Fitting a minibinder to a charged helix on a Dietzia oxidoreductase

How does a small protein grip a surface where a few greasy side chains are hemmed in by charges? It has to cover the nonpolar patch closely while offering the surrounding arginines, lysines and carboxylates something in return for the water they lose. That is the problem posed by this site on an oxidoreductase from Dietzia, of which the sequence here may be a single domain.

Target: MGIEAYLEPETLVSVPGLLLVAFDGEWTRRPVGDVATARKLADELEIPLYDAMETGYPDRMRLFEEVRISRERKERARRLREQMRGNDH

Starting binder, 90 residues: SSVIKELEQIFKLLEELAEVEDPKKYASIMERIKKLLEKVARKSPRFAGYVVILLRLIDSDDTDEIDEETKATAVRLHRLGVSMMRKIPD

A model of the two together, with the target as the first chain:
Amino acid sequence: MGIEAYLEPETLVSVPGLLLVAFDGEWTRRPVGDVATARKLADELEIPLYDAMETGYPDRMRLFEEVRISRERKERARRLREQMRGNDH
Amino acid sequence: SSVIKELEQIFKLLEELAEVEDPKKYASIMERIKKLLEKVARKSPRFAGYVVILLRLIDSDDTDEIDEETKATAVRLHRLGVSMMRKIPD
């Protein structure tokens, strides 16, 4: 269980990117100068590298995001409820 | 060993959770999902990431109260799960 890397190609509006996805779908994105640099970095970190245009993104990323957003909405609702109690003075 | 049946049951229970209006039945469904997730974790390290994610959903709830945000999320997770399960070879 570990981190997998996804190469995101250059577009008209963005530089190439390296998307790191943890076993539970948590992710972070790092820009890279070119594809060769991204491959060297993945090799040095000893993590698998995939081409996002060929494989798509892993399903666990979407699951992670759905749950993260849900938890943030719950926390926001809890904080608002606490503010309303403070306003009852 | 294969945990496909357990995963299918989990995603079906998420659909059921979305429609339940009885707090006791809601809590029962949440507990059933939790037990199935623990079984999947024991049987298949391959799916450990999914187990962690789904436990985060159910960990944030009080067992005695229905959470409408959790129900809305369960609908979306059910749909994602159906799509995911089509990709898993037997």

The structures are computed, and so is every verdict on whether a change strengthens or weakens binding; nothing is measured.

The binder presents its third and fourth helices to the target. Its Ile53, Leu57 and Leu77 cover a patch formed by target Leu63, Phe64 and Val67, with salt bridges around the edge. Each candidate is compared with the reference, the best design up to that point, which is initially the starting binder.

Introduced into the binder, Ala48→Lys/Arg76→Leu/Lys87→Tyr gives a lower predicted affinity, with no reliable docked structure. In the reference, binder Arg76 pairs with target Glu66 and binder Lys87 with target Asp59, while Ala48 only grazes the target. Neither leucine nor tyrosine can keep a salt bridge, a plausible cost, although the three swaps cannot be judged separately.

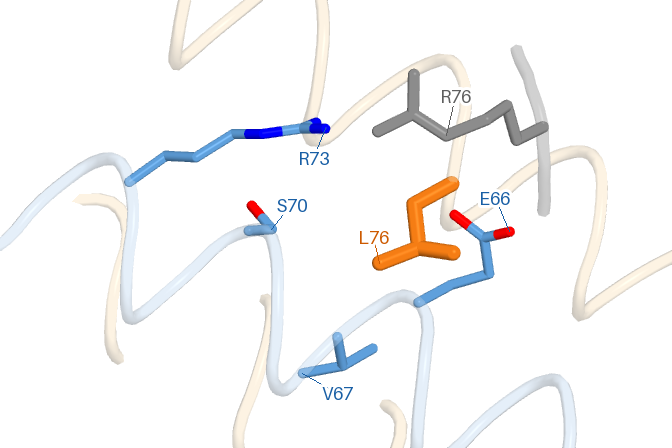
Arg76→Leu, overlaid on the reference pose near target Glu66 and Arg73, with the old side chain gray, the new one orange and target residues blue. Each close-up shows one of several predicted models, with close polar atoms joined by dashes; a bond that most other predictions lack is treated as absent in the text.

After Tyr50→Phe/Val52→Thr, the binder is expected to show a large loss in affinity, and its placement becomes uncertain. Tyr50 lies against target Arg60 and Leu63, and Val52 against target Phe23 and Asp24. One swap removes a hydroxyl and the other puts one in place of a methyl, so even changes that nearly preserve shape may upset the local polarity.

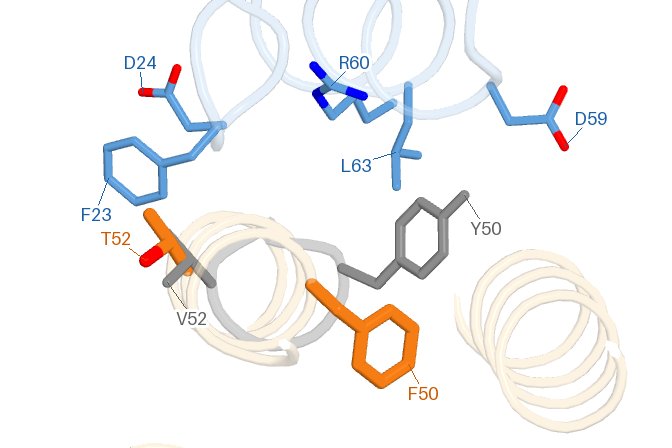
Tyr50→Phe and Val52→Thr, with target Phe23, Asp24, Arg60 and Leu63.

Upon Pro45→Ala/Asp67→Ser/Leu77→Arg, the complex is predicted to form far less readily, with no trustworthy arrangement. Binder Leu77 normally rests on target Leu63, Glu66 and Val67, and arginine would bring a charge into that largely nonpolar spot. The candidate also loses the binder carboxylate of Asp67 beside target Lys74.

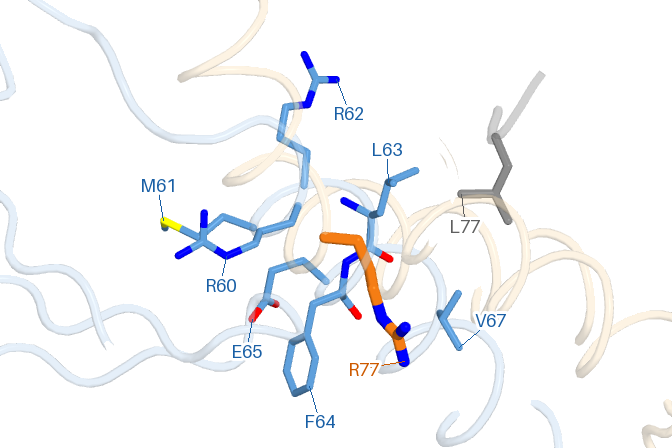
Leu77→Arg, superimposed on the reference pose beside target Leu63, Phe64 and Val67.

Carrying Pro45→Asn/Asp67→Ala, the modelled complex appears much less stable than the reference and lacks a dependable pose. Binder Pro45 merely brushes target Met1, while binder Asp67 touches target Lys74. Both positions have now changed together twice, so the cause could be the missing charge, the missing proline rigidity at the start of the third helix, or both.

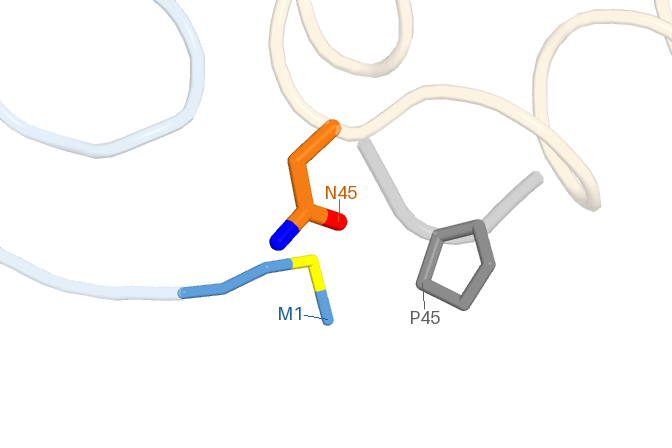
Pro45→Asn, laid onto the reference pose near target Met1.

Introduced into the binder, Arg56→Leu/Leu57→Tyr/Arg76→His sharply compromises predicted affinity and leaves the docking unresolved. Binder Arg56 forms a salt bridge with target Asp24 and a backbone hydrogen bond involving target Arg71. Its charge goes, as does most of the charge facing target Glu66, while a bulky ring replaces the leucine on target Val67. Any of these could contribute.

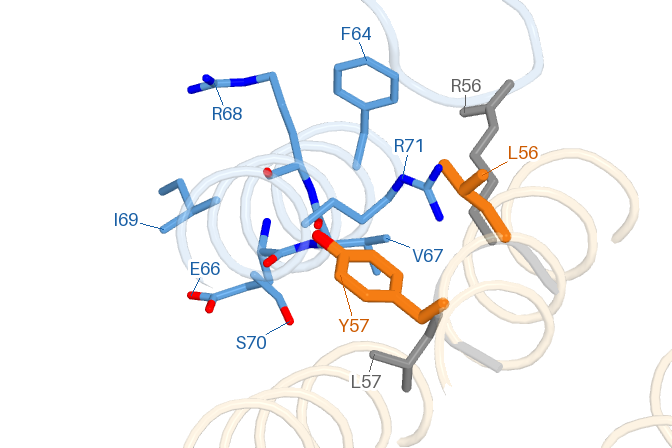
Arg56→Leu and Leu57→Tyr, overlaid on the reference pose by target Phe64, Val67 and Arg71.

After Arg56→Phe/Leu57→Thr, the binder is computed to fall far behind the reference in affinity, again without a credible pose. Phenylalanine offers target Asp24 no countercharge, and threonine is shorter and more polar than the leucine covering target Val67. Binder Arg76 is intact this time, so altering these two neighbors is enough.

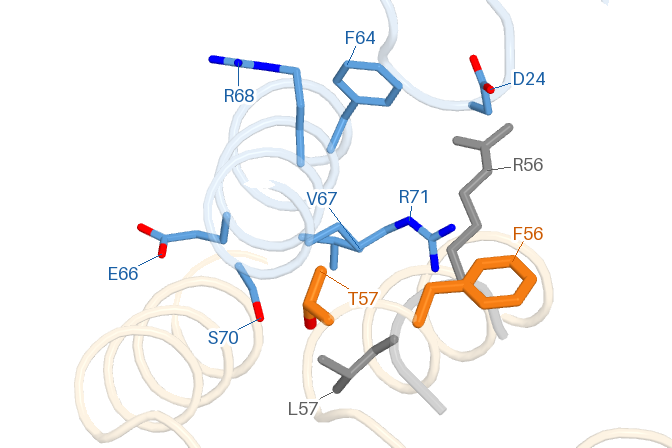
Arg56→Phe and Leu57→Thr, placed on the reference pose near target Asp24, Val67 and Arg71.

Upon Gly49→Ala, the complex is expected to form much less readily, and no firm binding geometry emerges. Binder Gly49 makes only glancing contact with target Phe23 and Asp24. Alanine usually favors a helix, so the likelier explanation is that the target loop passes too close to admit a methyl group. A residue can matter for the room it leaves.

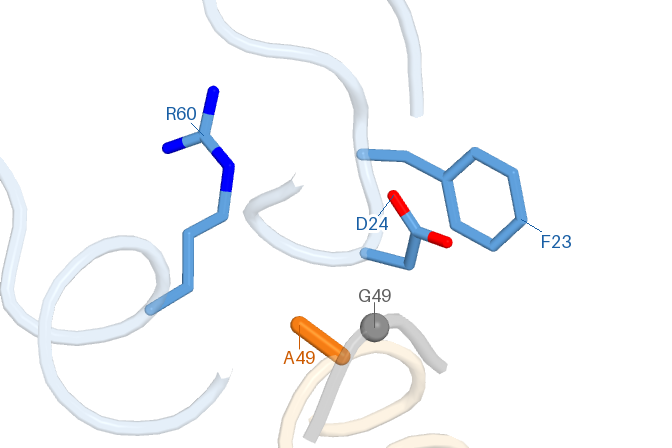
Gly49→Ala, with target Phe23, Asp24 and Arg60.

Carrying Ile53→Arg/Leu80→Met, the complex appears far less stable in the prediction, with its arrangement in doubt. Binder Ile53 sits centrally, touching target Asp24, Leu63, Phe64 and Val67. Burying arginine there is probably costly even with an aspartate nearby, though the swap of binder Leu80, which meets target Arg62 and Leu63, may add to the loss.

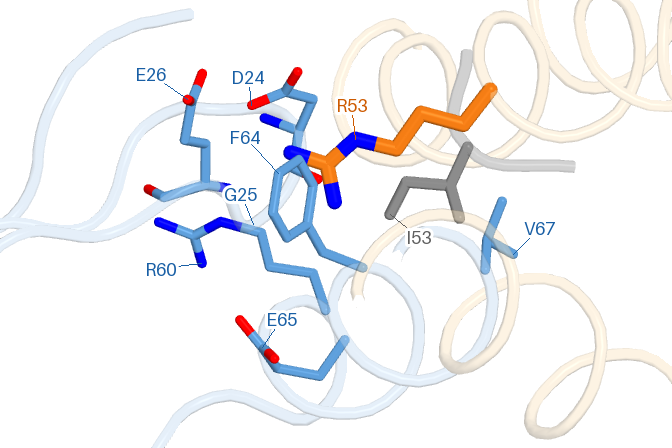
Ile53→Arg, superimposed on the reference pose among target Asp24, Arg60, Phe64 and Val67.

Introduced into the binder, Ala48→Met/Arg76→Leu greatly weakens predicted affinity, and the binder finds no convincing position. As in the first candidate, leucine cannot pair with target Glu66. It would relieve the closeness of binder Arg76 to the like charge of target Arg73, but any such relief fails to rescue this combination.

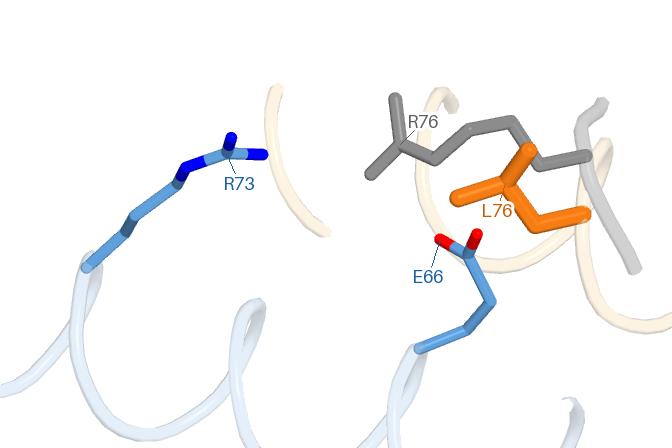
Arg76→Leu, laid onto the reference pose near target Glu66 and Arg73.

After Arg56→Lys/Leu77→Met/Leu80→Phe, the binder is predicted to lose much of its affinity, and its pose cannot be trusted. Lysine keeps the charge facing target Asp24, and both leucine replacements remain nonpolar beside target Leu63. Preserving chemical class is therefore insufficient here, perhaps because reach and shape matter too.

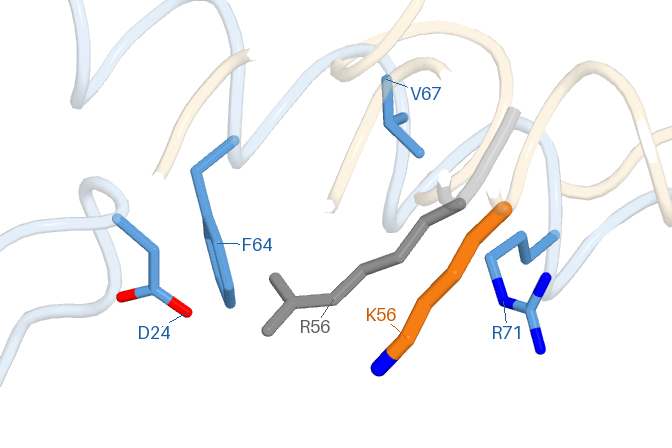
Arg56→Lys, overlaid on the reference pose with target Asp24, Phe64, Val67 and Arg71.

Upon Arg56→Glu/Glu69→Asn/Leu77→Tyr, the modelled complex forms far less readily and has no well-defined structure. Glutamate would set a negative charge against target Asp24, asparagine gives up the salt bridge from binder Glu69 to target Arg73, and tyrosine may crowd target Leu63 and Val67. Their individual costs are unknown.

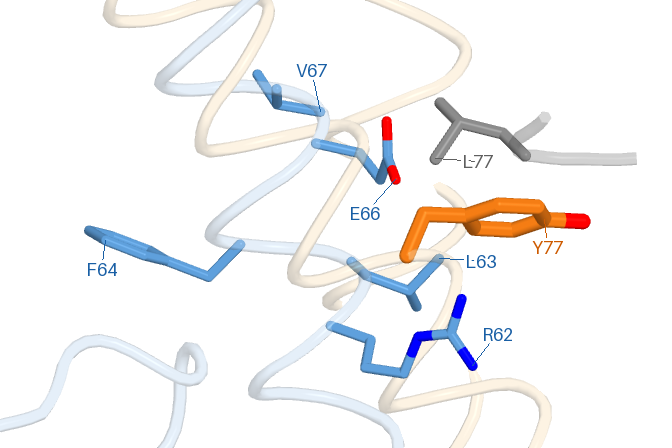
Leu77→Tyr, placed on the reference pose beside target Leu63, Glu66 and Val67.

Carrying Ala48→Arg/Leu80→Ile, the complex is predicted to be more stable than the reference. Where alanine hardly reached target Phe23, binder Arg48 now lies against it, a sensible pairing because a flat guanidinium group can associate with an aromatic ring. Binder Ile80 keeps leucine's contacts with target Arg62 and Leu63. Either swap may supply the gain, and both enter the new reference.

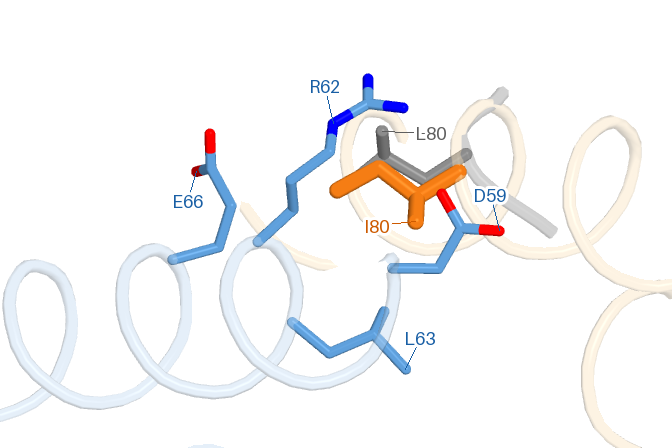
Leu80→Ile, with target Asp59, Arg62, Leu63 and Glu66.

Introduced into the binder, Asp61→Glu gives a much poorer predicted affinity. In the current reference, this loop aspartate only just reaches target Lys74. The longer glutamate makes a salt bridge, and binder Thr73 gains a hydrogen bond to the same lysine. However, binder Tyr50 and Ile53 lose contact with target Arg60, and Ile53 also leaves target Phe64. In this setting, the edge may tighten at the center's expense.

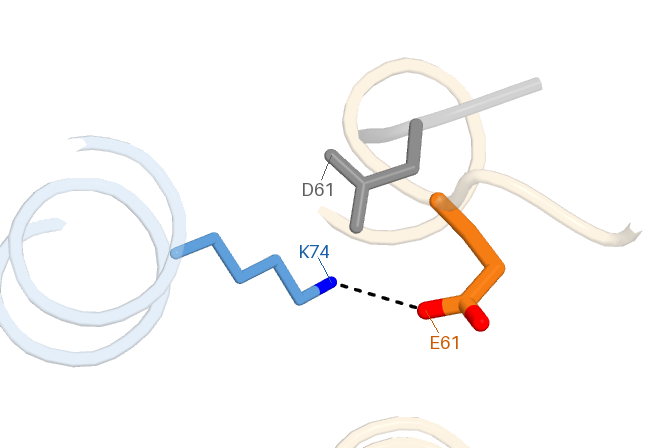
Asp61→Glu and target Lys74.

After Leu57→Val, the binder is expected to suffer a large drop in affinity, with no secure docking. This single swap isolates the contact between binder Leu57 and target Val67. Valine is also nonpolar, but it is shorter and branches next to the backbone, suggesting that the site depends on leucine's particular fit.

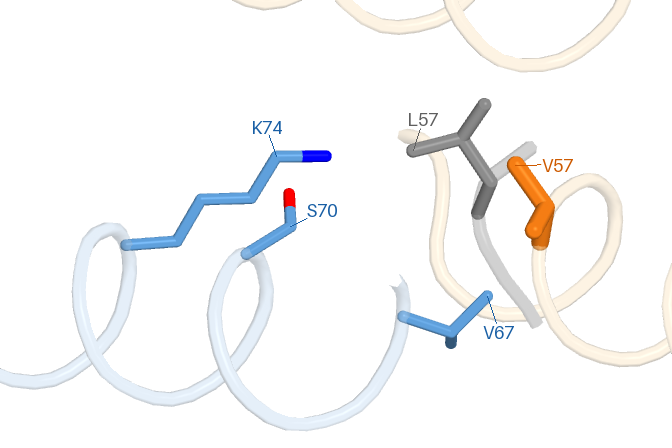
Leu57→Val, with target Val67, Ser70 and Lys74.

Upon Lys25→Glu/Phe47→Leu/Asp61→Glu, the complex is predicted to form more readily. Binder Glu61 and Thr73 again engage target Lys74, and the binder's own Asp59 gains a salt bridge to target Arg71. Against that, binder Arg79 approaches the like charge of target Arg62, Ile53 leaves target Phe64, and Glu69 leaves target Ser70 and Arg73.

Because Asp61→Glu alone does badly, one or both companion swaps must make the difference. Neither position steadily touches the target before or after, so an effect on how the binder's helices settle is only a guess. All three swaps are carried into the reference.

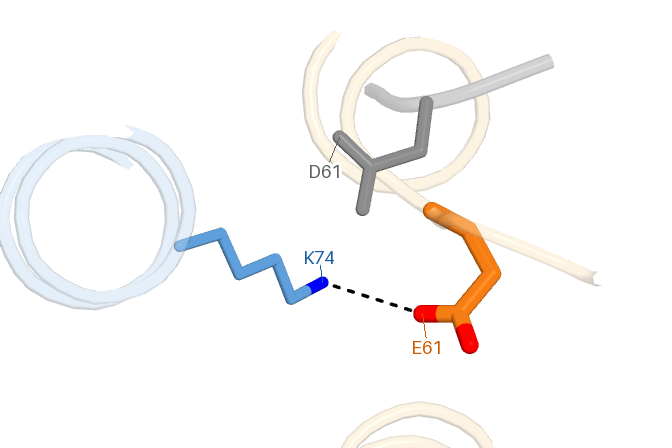
Asp61→Glu beside target Lys74 in this candidate.

Carrying Leu57→Ile/Ser83→Asn, the computed complex appears much less stable than the reference, and its geometry is unreliable. Isoleucine matches leucine's size but presents a different shape to target Val67, consistent with the close fit inferred earlier. Binder Ser83 only skims target Asp59 and Leu63, though the larger asparagine could also interfere.

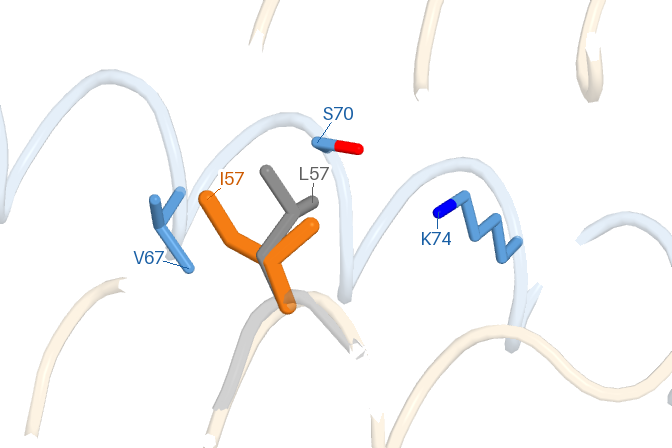
Leu57→Ile, superimposed on the reference pose near target Val67, Ser70 and Lys74.

Introduced into the binder, Gly49→Ser/Tyr50→Phe/Glu69→Ala severely reduces predicted affinity, leaving no believable pose. Serine fills the space beside target Phe23 and Asp24, as alanine did. Phenylalanine cannot make the hydrogen bond that the hydroxyl of binder Tyr50 can offer target Asp59, its partner in this reference, and alanine removes a carboxylate beside target Lys74.

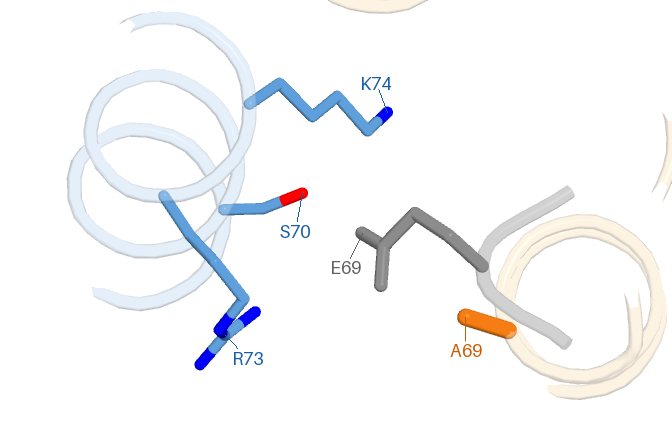
Glu69→Ala, overlaid on the reference pose with target Ser70, Arg73 and Lys74.

After His78→Leu, the binder shows a predicted gain in affinity. Neither side chain has a steady target contact, so the effect seems indirect, perhaps through leucine steadying the fourth helix. Binder Ile53 regains target Phe64, Leu54 meets target Leu63, and Tyr50 hydrogen-bonds to the backbone of target Arg60. Meanwhile Tyr50 leaves target Leu63, and binder Val52 leaves target Phe23 and Asp24. This candidate becomes the reference.

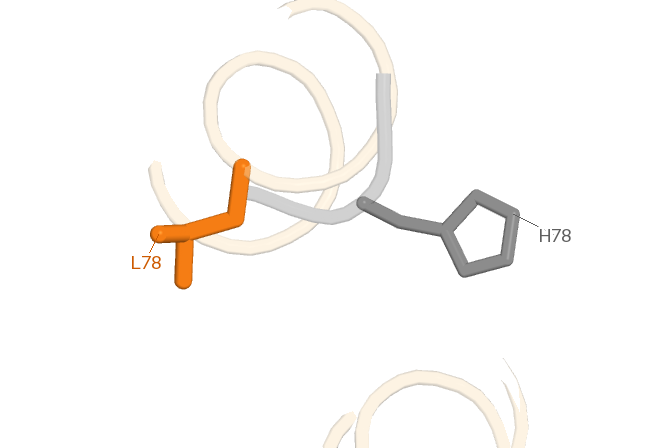
His78→Leu, with no target residue near enough to be drawn.

Upon Glu61→Val/Leu77→Thr, the complex is expected to form less readily. Valine loses the salt bridge to target Lys74, and threonine only grazes target Leu63 and Val67, whereas leucine sat against Glu66 and Val67. Binder Ser60 also loses its hydrogen bond to target Lys74, and binder Asp62 its salt bridge to target Arg81. Both the charged edge and the nonpolar center appear loosened, and the reference stands.

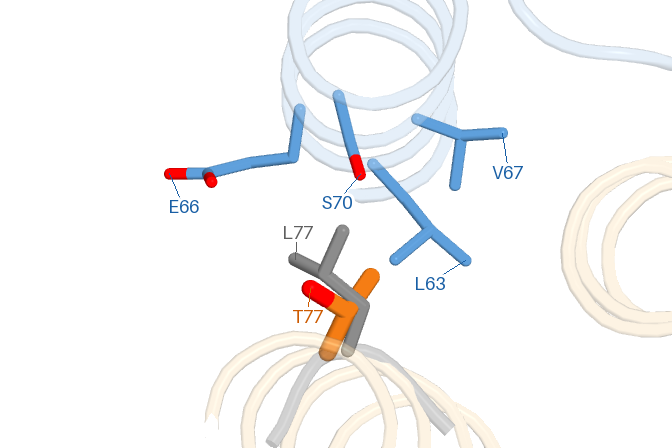
Leu77→Thr, with target Leu63, Glu66, Val67 and Ser70.

The best design overall therefore carries Lys25→Glu/Phe47→Leu/Ala48→Arg/Asp61→Glu/His78→Leu/Leu80→Ile. It is predicted to bind far better than the starting binder, and its interface is modelled with confidence.

Final binder: SSVIKELEQIFKLLEELAEVEDPKEYASIMERIKKLLEKVARKSPRLRGYVVILLRLIDSEDTDEIDEETKATAVRLLRIGVSMMRKIPD

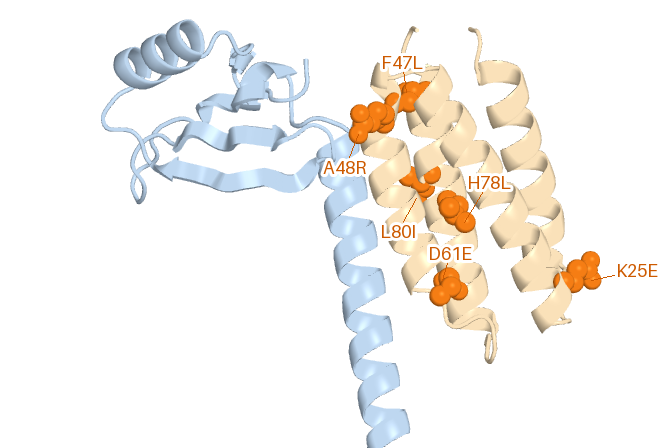
The whole final complex, with the target pale blue, the binder pale orange and the side chains that differ from the start as orange spheres.

For this target, the predictions favor a closely fitted nonpolar center. Binder Ile53, Leu54, Leu57, Leu77 and Met84 together cover target Leu63, Phe64 and Val67, with Tyr50 alongside, hydrogen-bonded to the backbone of target Arg60. The clearest evidence supports leucine at binder position 57 and glycine at 49, where single swaps are very costly. Candidates that put charge, extra bulk or a small polar side chain into the center all fare worse, though always with other swaps present.

Around that center, the predictions favor complementary charges: binder Arg56 for target Asp24, and binder Arg76 for target Glu66. The binder loop meets the target's basic stretch, with Ser60 and Glu61 engaging Lys74, Asp62 pairing with Arg81, and Glu65 with Arg85. Neutralizing or reversing these charges is best avoided, yet an added salt bridge is no guarantee, since Glu61 appears in an improved design only alongside Glu25 and Leu47. Arg48 and Ile80 are favored as a pair, although neither is among the final model's main contacts. Finally, the predictions favor leucine at position 78, where a side chain with no steady target contact still seems to shape how the center fits.